Reading a Nanobody Interface on a Meiothermus Cupredoxin

A lone histidine sits in a helix at a site otherwise built from loops and strands. The site belongs to our target, a cupredoxin domain-containing protein from Meiothermus, and our binder is a nanobody.

Target sequence: MRITGLMPLLLWLVSCGEFTNPNPGACQVVRMVSTQTGFRLANSNSANVSVKAGGCVEFVNDDANSVHNAQSRPGAPSNLAFNTAILTRDQSQKVVFNIVGEVEYICGVGSHATTMNGRITVQP

Starting nanobody: QVQLVESGGGLVQAGGSLRLSCAASGRTSGITLYAWFRQAPGKEREFVAAVTSRDIIEYADSVKGRFTISRDNAKNTVFLQMNSLKPEDTAVYYCAAQRRVSGRGSSTPERYWGQGTQVTVSS

Structure prediction before any mutation:
Amino acid sequence: MRITGLMPLLLWLVSCGEFTNPNPGACQVVRMVSTQTGFRLANSNSANVSVKAGGCVEFVNDDANSVHNAQSRPGAPSNLAFNTAILTRDQSQKVVFNIVGEVEYICGVGSHATTMNGRITVQP
Amino acid sequence: QVQLVESGGGLVQAGGSLRLSCAASGRTSGITLYAWFRQAPGKEREFVAAVTSRDIIEYADSVKGRFTISRDNAKNTVFLQMNSLKPEDTAVYYCAAQRRVSGRGSSTPERYWGQGTQVTVSS
Repeated sequence: MRITGLMPLLLWLVSCGEFTNPNPGACQVVRMVSTQTGFRLANSNSANVSVKAGGCVEFVNDDANSVHNAQSRPGAPSNLAFNTAILTRDQSQKVVFNIVGEVEYICGVGSHATTMNGRITVQP
Repeated sequence: QVQLVESGGGLVQAGGSLRLSCAASGRTSGITLYAWFRQAPGKEREFVAAVTSRDIIEYADSVKGRFTISRDNAKNTVFLQMNSLKPEDTAVYYCAAQRRVSGRGSSTPERYWGQGTQVTVSS
């Protein structure tokens, strides 16, 4: 059998460098609460999230008054770098983390990084 | 299935103005947001401005008061009016659009990028 469906053309897959896990199960959920409050895990008041390698984080915009994304802080190691789309209220995006390490993340919209930042720790 | 074409870039002296345009075509119904990003040589792409279909607008601090994003819905066009330009504004400027996927099955927007237009601000 010849695979002529050229891998690139399948690829209504999001063409960005986003990691996807075809079957990640439940992600850790991080809410984008507001520019002033920042990021919060759905089940805590922390913006610092831990996942095991192969696990995922789902970023959800809960802010009706602004738009937000989640991205690694510029200069992050390339194997931990990520950048979501800009999310409007109730939109979300999952990011899979396969490489053990730590990465700071921010909202890169406007000047939100000052108040919207946190750390993702990917554990073995 | 959204095509974006930027225009209006060029060379301008510091203190001058340029107006960038981004024409969207294809499946433009359902676009919820337009944005401008820029990338200077050797730097990562950075956010400049965004406008949503509900007229929420955000600007990077470095451009507030100098740049204005706007839309012309009849022409499916978004604009970036750039005034008081500085050499540090020199970059390739990219238009982006995000489209809601129809139905209840997706909360992640589809993102589309233009090819970029060069802006060079000489001192």

Every structure and binding change here is computed, and none is measured at the bench. Numbering is sequential along each chain, with no antibody scheme.

At the start, binder L33, F37 and F47 gather around target I86. In CDR2, binder E58 hydrogen bonds to target S66 and to that histidine, H112, while CDR3 runs beside the target strand around S92. Each design is built on the current lead, the best so far, and its mutations carry forward only if it takes over.

Q: Would you keep the T52I+Y59T design or drop it?

A: Drop it; predicted binding suffers badly. In CDR2, T52 only grazes target V67 and T88, and Y59 only grazes target G110 and S111, yet the mutant has no reliable placement on the target. Such faint contacts do not explain the loss.

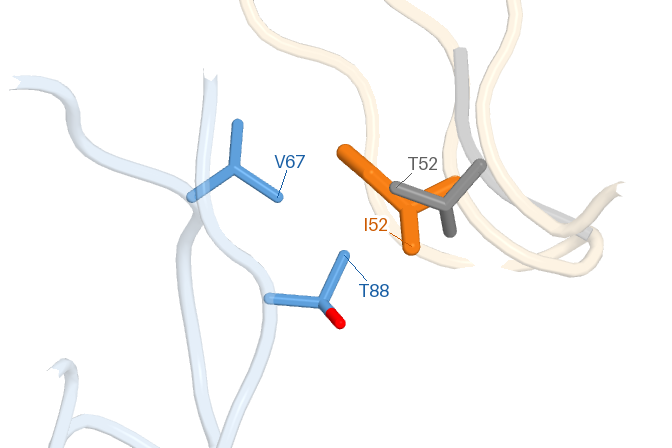
T52I beside target V67 and T88, with the old side chain gray, the new one orange and the target blue. Only one of the repeated predictions is pictured each time, with dashes for its possible hydrogen bonds; the text counts only contacts that most of the models share.

Q: Gain, loss or no change from L33I+E58H?

A: A large predicted loss. Beforehand, L33 in CDR1 rests on target V67 and I86, and binder E58 bonds to target S66 and H112. Afterward, no trustworthy pose emerges. Isoleucine branches closer to the backbone and histidine lacks glutamate's negative charge, so either could spoil the fit.

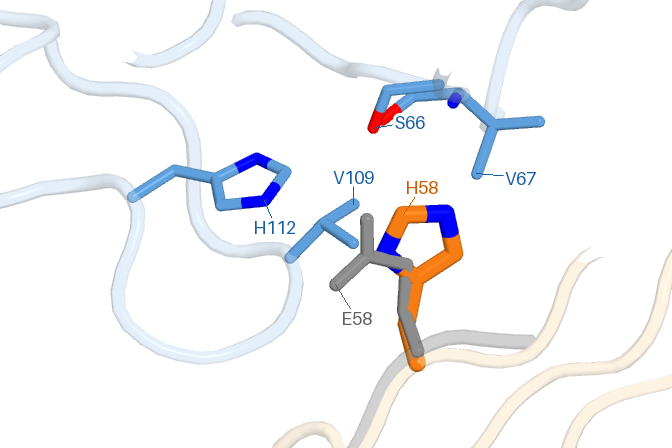
E58H with target S66, V67, V109 and H112.

Q: How should I56F+Y112F bind relative to the current lead?

A: Comparably, by prediction, so the lead stays. Binder position 56, in CDR2, trades contact with target N65 and S66 for S66 and V67, suggesting room for a ring. In CDR3, Y112F gives up only a glancing touch on target W12.

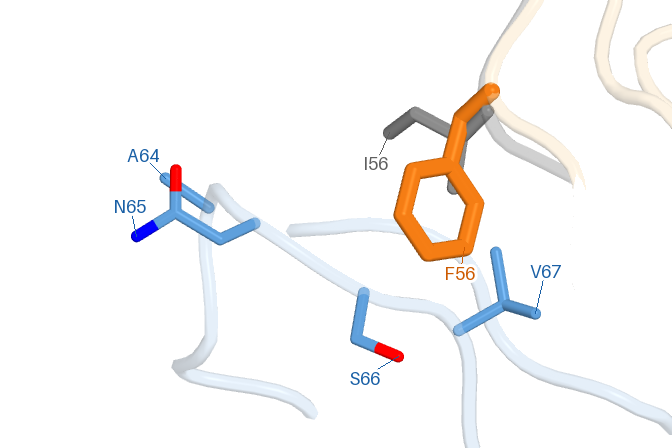
I56F beside the target loop from A64 to V67.

Q: Would Q98V+R111Q be a step backward?

A: No, a predicted step forward, and it becomes the lead. In CDR3, position 98 gives up a hydrogen bond to the target I86 backbone and settles against target A85. Binder position 111 stays on A85 but loses its salt bridge to target E18. The pose moves and several other contacts lapse, so the gain may reflect overall seating more than any single interaction.

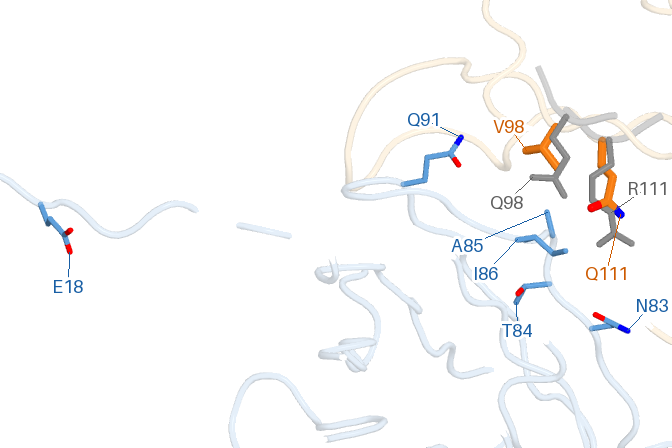
Q98V and R111Q with target E18, A85, I86 and nearby residues.

Q: Keep or drop V98D+R100Q?

A: Either way; modelled binding hardly shifts, and the lead stands. Binder D98 only brushes target A85 and I86. Its CDR3 neighbor at 100 swaps a hydrogen bond to the target R89 backbone for one to target Q91. Binder L33 and S107 recover contacts, which may offset the lost valine packing.

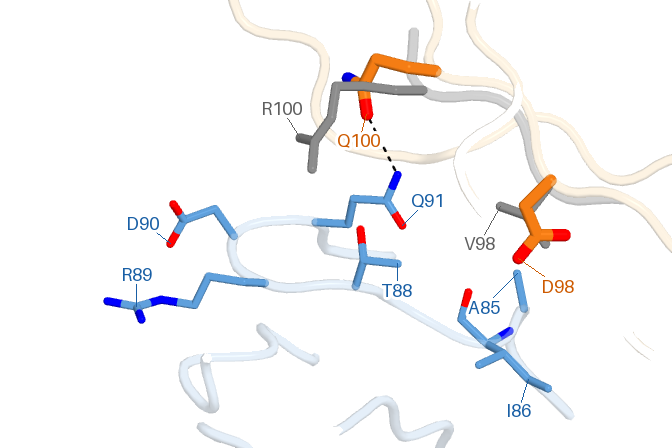
V98D and R100Q near target A85, I86, R89 and Q91.

Q: Is T32N+T52S a gain, a loss or neither?

A: A predicted gain, and both mutations carry forward. In CDR1, T32 merely leans on target T88, whereas N32 hydrogen bonds to it, and binder L33 regains target V67. Binder position 52 still skims target V67 and T88. An amide pairing with threonine is a plausible cause, though the two mutations are not separated.

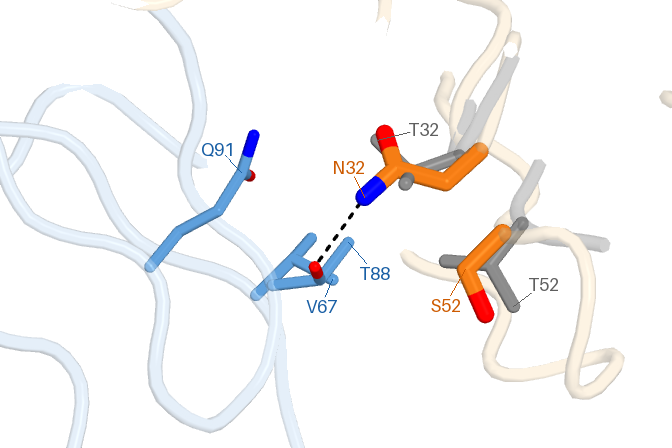
T32N and T52S with target V67, T88 and Q91.

Q: What do you expect of I56N+R99L against the current lead?

A: Binding is likely impaired. Binder I56 lies against target N65 and S66, but asparagine makes only loose contact with that loop. CDR3 position 99 scarcely reaches target Q91 in either form, so the lost nonpolar packing at 56 is the likelier cause.

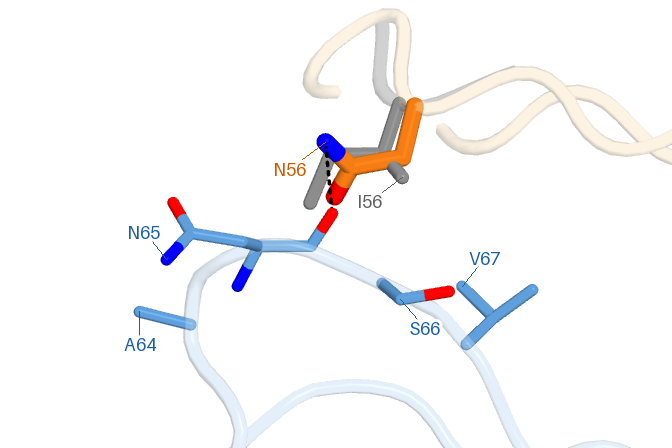
I56N with target A64, N65, S66 and V67.

Q: Does G103T+R104G set the binder back?

A: No, the prediction is more like standing still, and the lead is unchanged. CDR3 position 103 has no lasting target contact before or after, and binder R104 has only a faint touch on target S92 to lose.

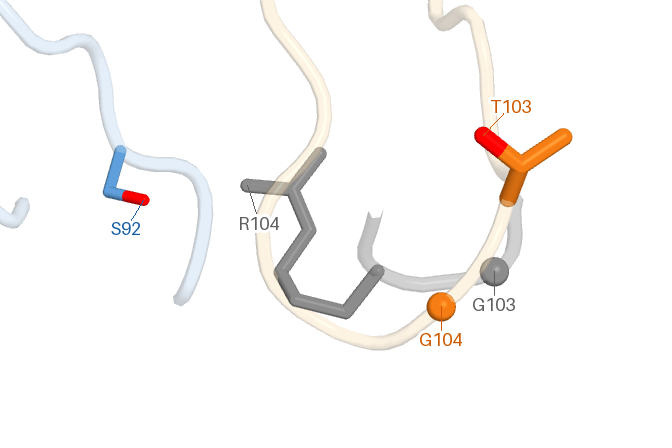
G103T and R104G near target S92.

Q: Would you keep S106W+P109V or drop it?

A: Keep it; predicted binding improves, giving a new lead. In CDR3, S106 has no regular partner, but tryptophan spreads across target N21, P24, K94 and V96. It also hydrogen bonds to the N21 backbone and pairs main chains with K94. Binder position 109 exchanges target A85, L87 and Q93 for Q91. The broad indole plausibly helps by covering unused surface, though replacing proline may matter too.

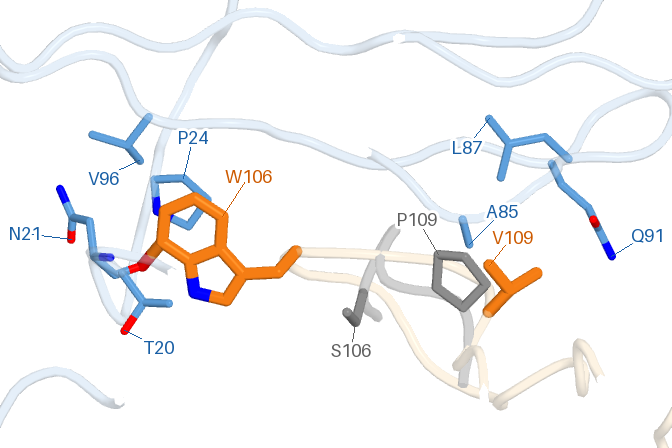
S106W and P109V with target N21, P24, Q91 and V96, the old binder laid onto the new pose.

Q: Gain, loss or no change from I56H+V109L?

A: A heavy loss in the model. Binder H56 holds target N65 but lets go of S66, while binder L109 still meets target Q91. The pose moves, and framework E44 loses its hydrogen bond to the target G75 backbone. Either the polar ring or the longer leucine could be unseating the nanobody.

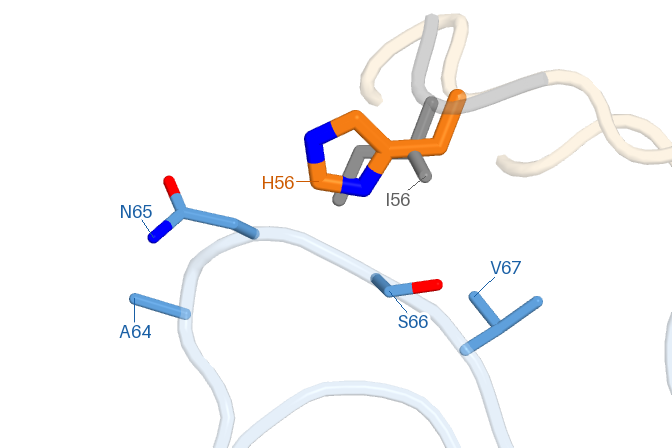
I56H beside target residues A64 to V67.

Q: Where would you place I56V+T108L relative to the current lead?

A: Below it, with weaker binding expected. Binder T108 makes two hydrogen bonds to the target S92 backbone, whereas leucine, which has no hydroxyl, hardly reaches that residue. Binder V56 slides from target N65 toward V67, and the pose shifts. Losing the grip on the strand is a reasonable explanation, although the smaller valine may contribute.

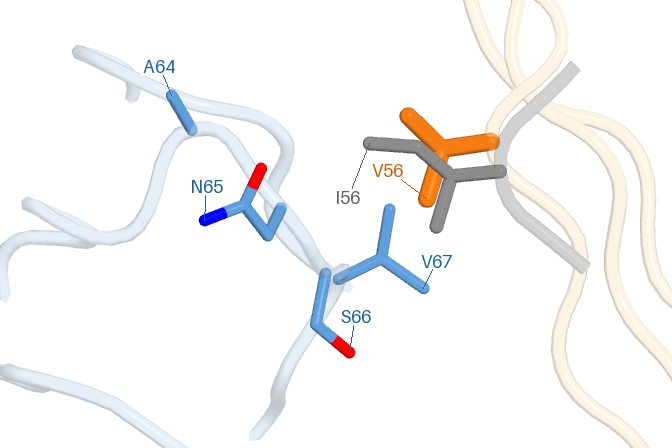
I56V with target A64, N65, S66 and V67.

Q: Would S52V+V98M be a step backward?

A: No, computed binding stays about level, and we retain the lead. Binder position 52 remains at the fringe of target V67 and T88. Binder V98, by now only brushing target I86, becomes a methionine that reaches both A85 and I86. CDR3 picks up other contacts too, a reminder that more contacts need not mean a better design.

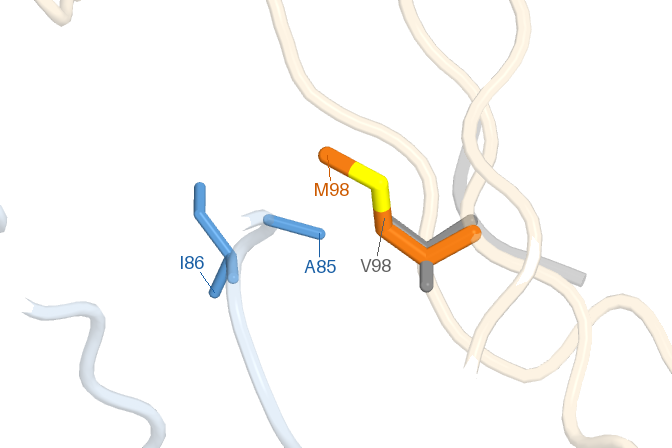
V98M with target A85 and I86.

Q: Is T108L+Q111L one to keep or to drop?

A: Drop it; predicted binding falls sharply. Binder position 108 again loses its bonds to target S92. Binder Q111 lies on target A85 and bonds to the I86 backbone, but L111 ends up against target V109 in a different pose. Removing two polar anchors together probably leaves CDR3 unable to hold its place.

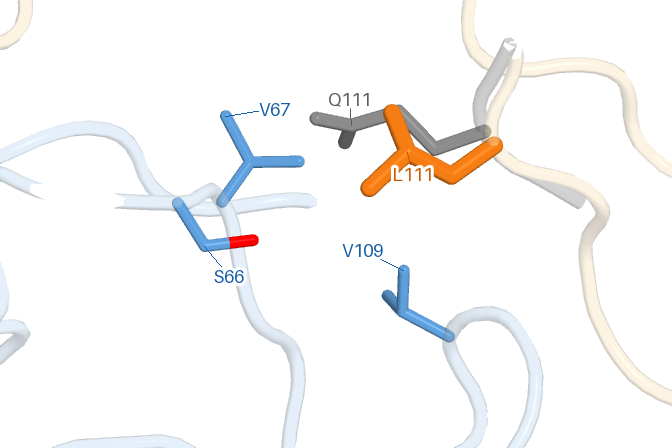
Q111L with target S66, V67 and V109, the old binder laid onto the new pose.

Q: Does E58G+S107N bring a gain, a loss or no change?

A: A large predicted loss. Glycine at binder 58 has no side chain to bond with target S66 and H112, and framework E44 loses target P74 and G75. Binder N107 keeps a hydrogen bond to target S92 but leaves Q93. New contacts with target G110 and S111 do not compensate, and the missing carboxylate is the main suspect.

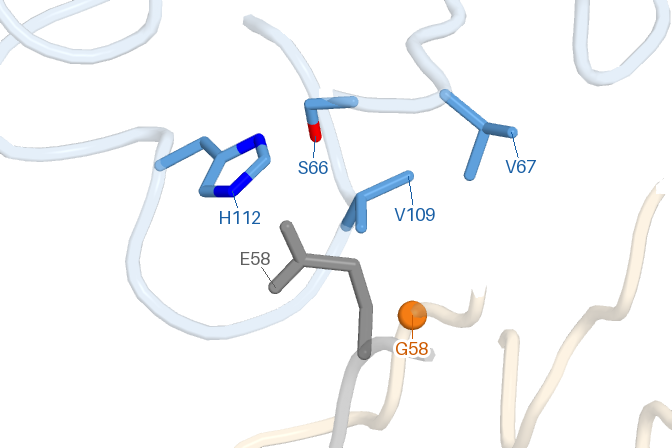
E58G with target S66, V67, V109 and H112.

Q: What is the expected outcome of W106T+Q111R against the current lead?

A: Likely comparable binding, so the lead holds. Binder T106 abandons the tryptophan's patch and touches target S92. Binder R111 stays on target A85 and replaces the bond to I86 with bonds to target N83 and T84. These may balance out, or the tryptophan may matter less than its footprint suggests.

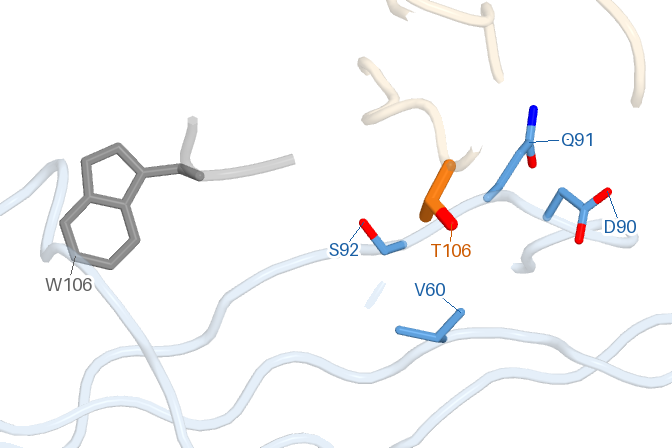
W106T with target V60, D90, Q91 and S92, the old binder laid onto the new pose.

Q: Is E58R+S107R a step backward?

A: Yes, modelled binding worsens greatly. The pose shifts and neither arginine finds a stable partner, so binder 58 loses target S66 and H112, and binder 107 loses target S92 and Q93. A long, positive hydrogen bond donor seems a poor substitute for glutamate, an acceptor.

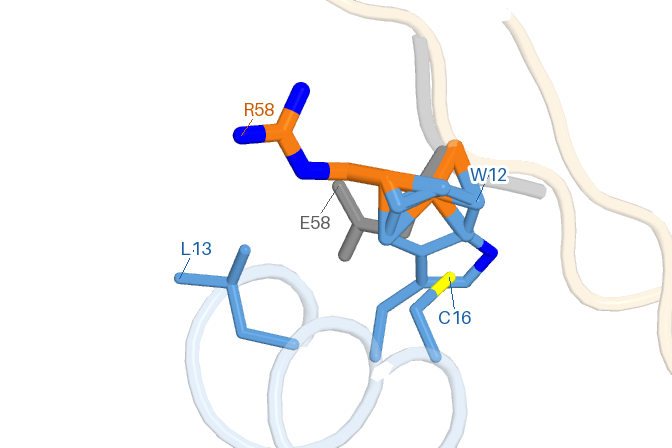
E58R with target W12, L13 and C16, the old binder laid onto the new pose.

Q: Would you keep or drop S52G+G105L?

A: Either way; predicted binding is much the same, so neither mutation is adopted. Binder G52 sheds only marginal contact with target V67 and T88. In CDR3, position 105 turns a light touch on target K94 into a hydrogen bond through its own backbone, with no evident role for the leucine side chain.

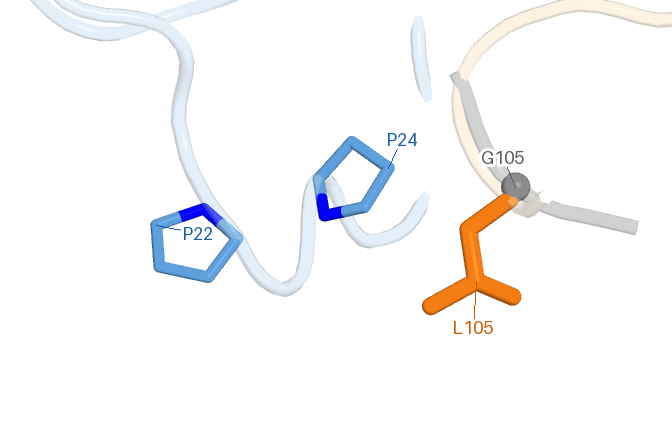
G105L near target P22 and P24.

Q: Gain, loss or no change from S52M+I56F?

A: A predicted loss. Binder M52 presses on target V67 and T88, which serine only skims, while binder F56 moves from target N65 toward V67. Binder E58 loses its bond to target S66. Since I56F is tolerated in an earlier design, the trouble may be methionine, or two bulky residues crowding one loop.

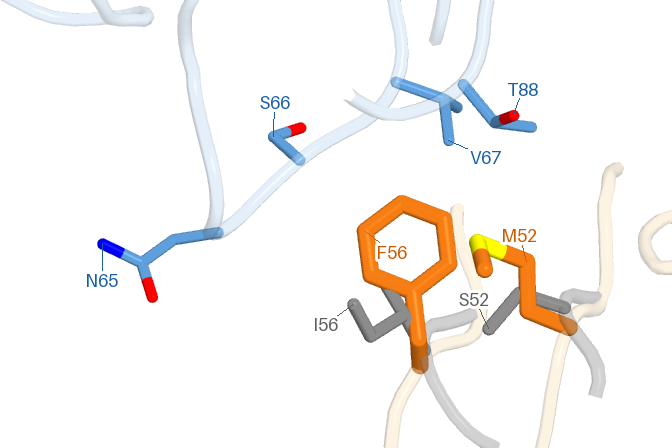
S52M and I56F with target N65, S66, V67 and T88, the old binder laid onto the new pose.

The best design overall carries T32N+T52S+Q98V+S106W+P109V+R111Q. It is predicted to bind far better than the start, and its interface is modelled with confidence.

Final nanobody: QVQLVESGGGLVQAGGSLRLSCAASGRTSGINLYAWFRQAPGKEREFVAAVSSRDIIEYADSVKGRFTISRDNAKNTVFLQMNSLKPEDTAVYYCAAVRRVSGRGWSTVEQYWGQGTQVTVSS

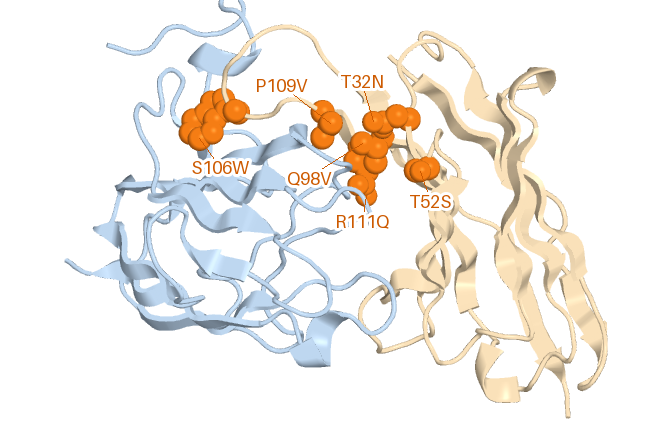
The final complex, target pale blue and binder pale orange, with side chains that differ from the start as orange spheres.

So what does this target want? The predictions favor a hydrophobic cluster of binder L33, F37 and F47 around target I86, with framework E44 reaching target P74 and G75. They favor glutamate at binder 58, facing target S66 and H112: every design replacing it fares far worse, though each carries a second mutation. Nearby, isoleucine suits binder 56, and a small residue is the safer choice at 52.

In CDR3, the favored arrangement has S107 and T108 hydrogen bonding to the target S92 backbone, with binder V109 on target Q91. Binder W106 covers the patch around target P24 and V96, although threonine does about as well when paired with R111. Hydrogen bonding side chains suit binder 32, opposite target T88, and binder 111, beside target A85.

The predictions argue against removing or reversing the charge at binder 58, putting leucine at 108, especially with another at 111, making 56 polar, or adding bulk at 52 and 56 together.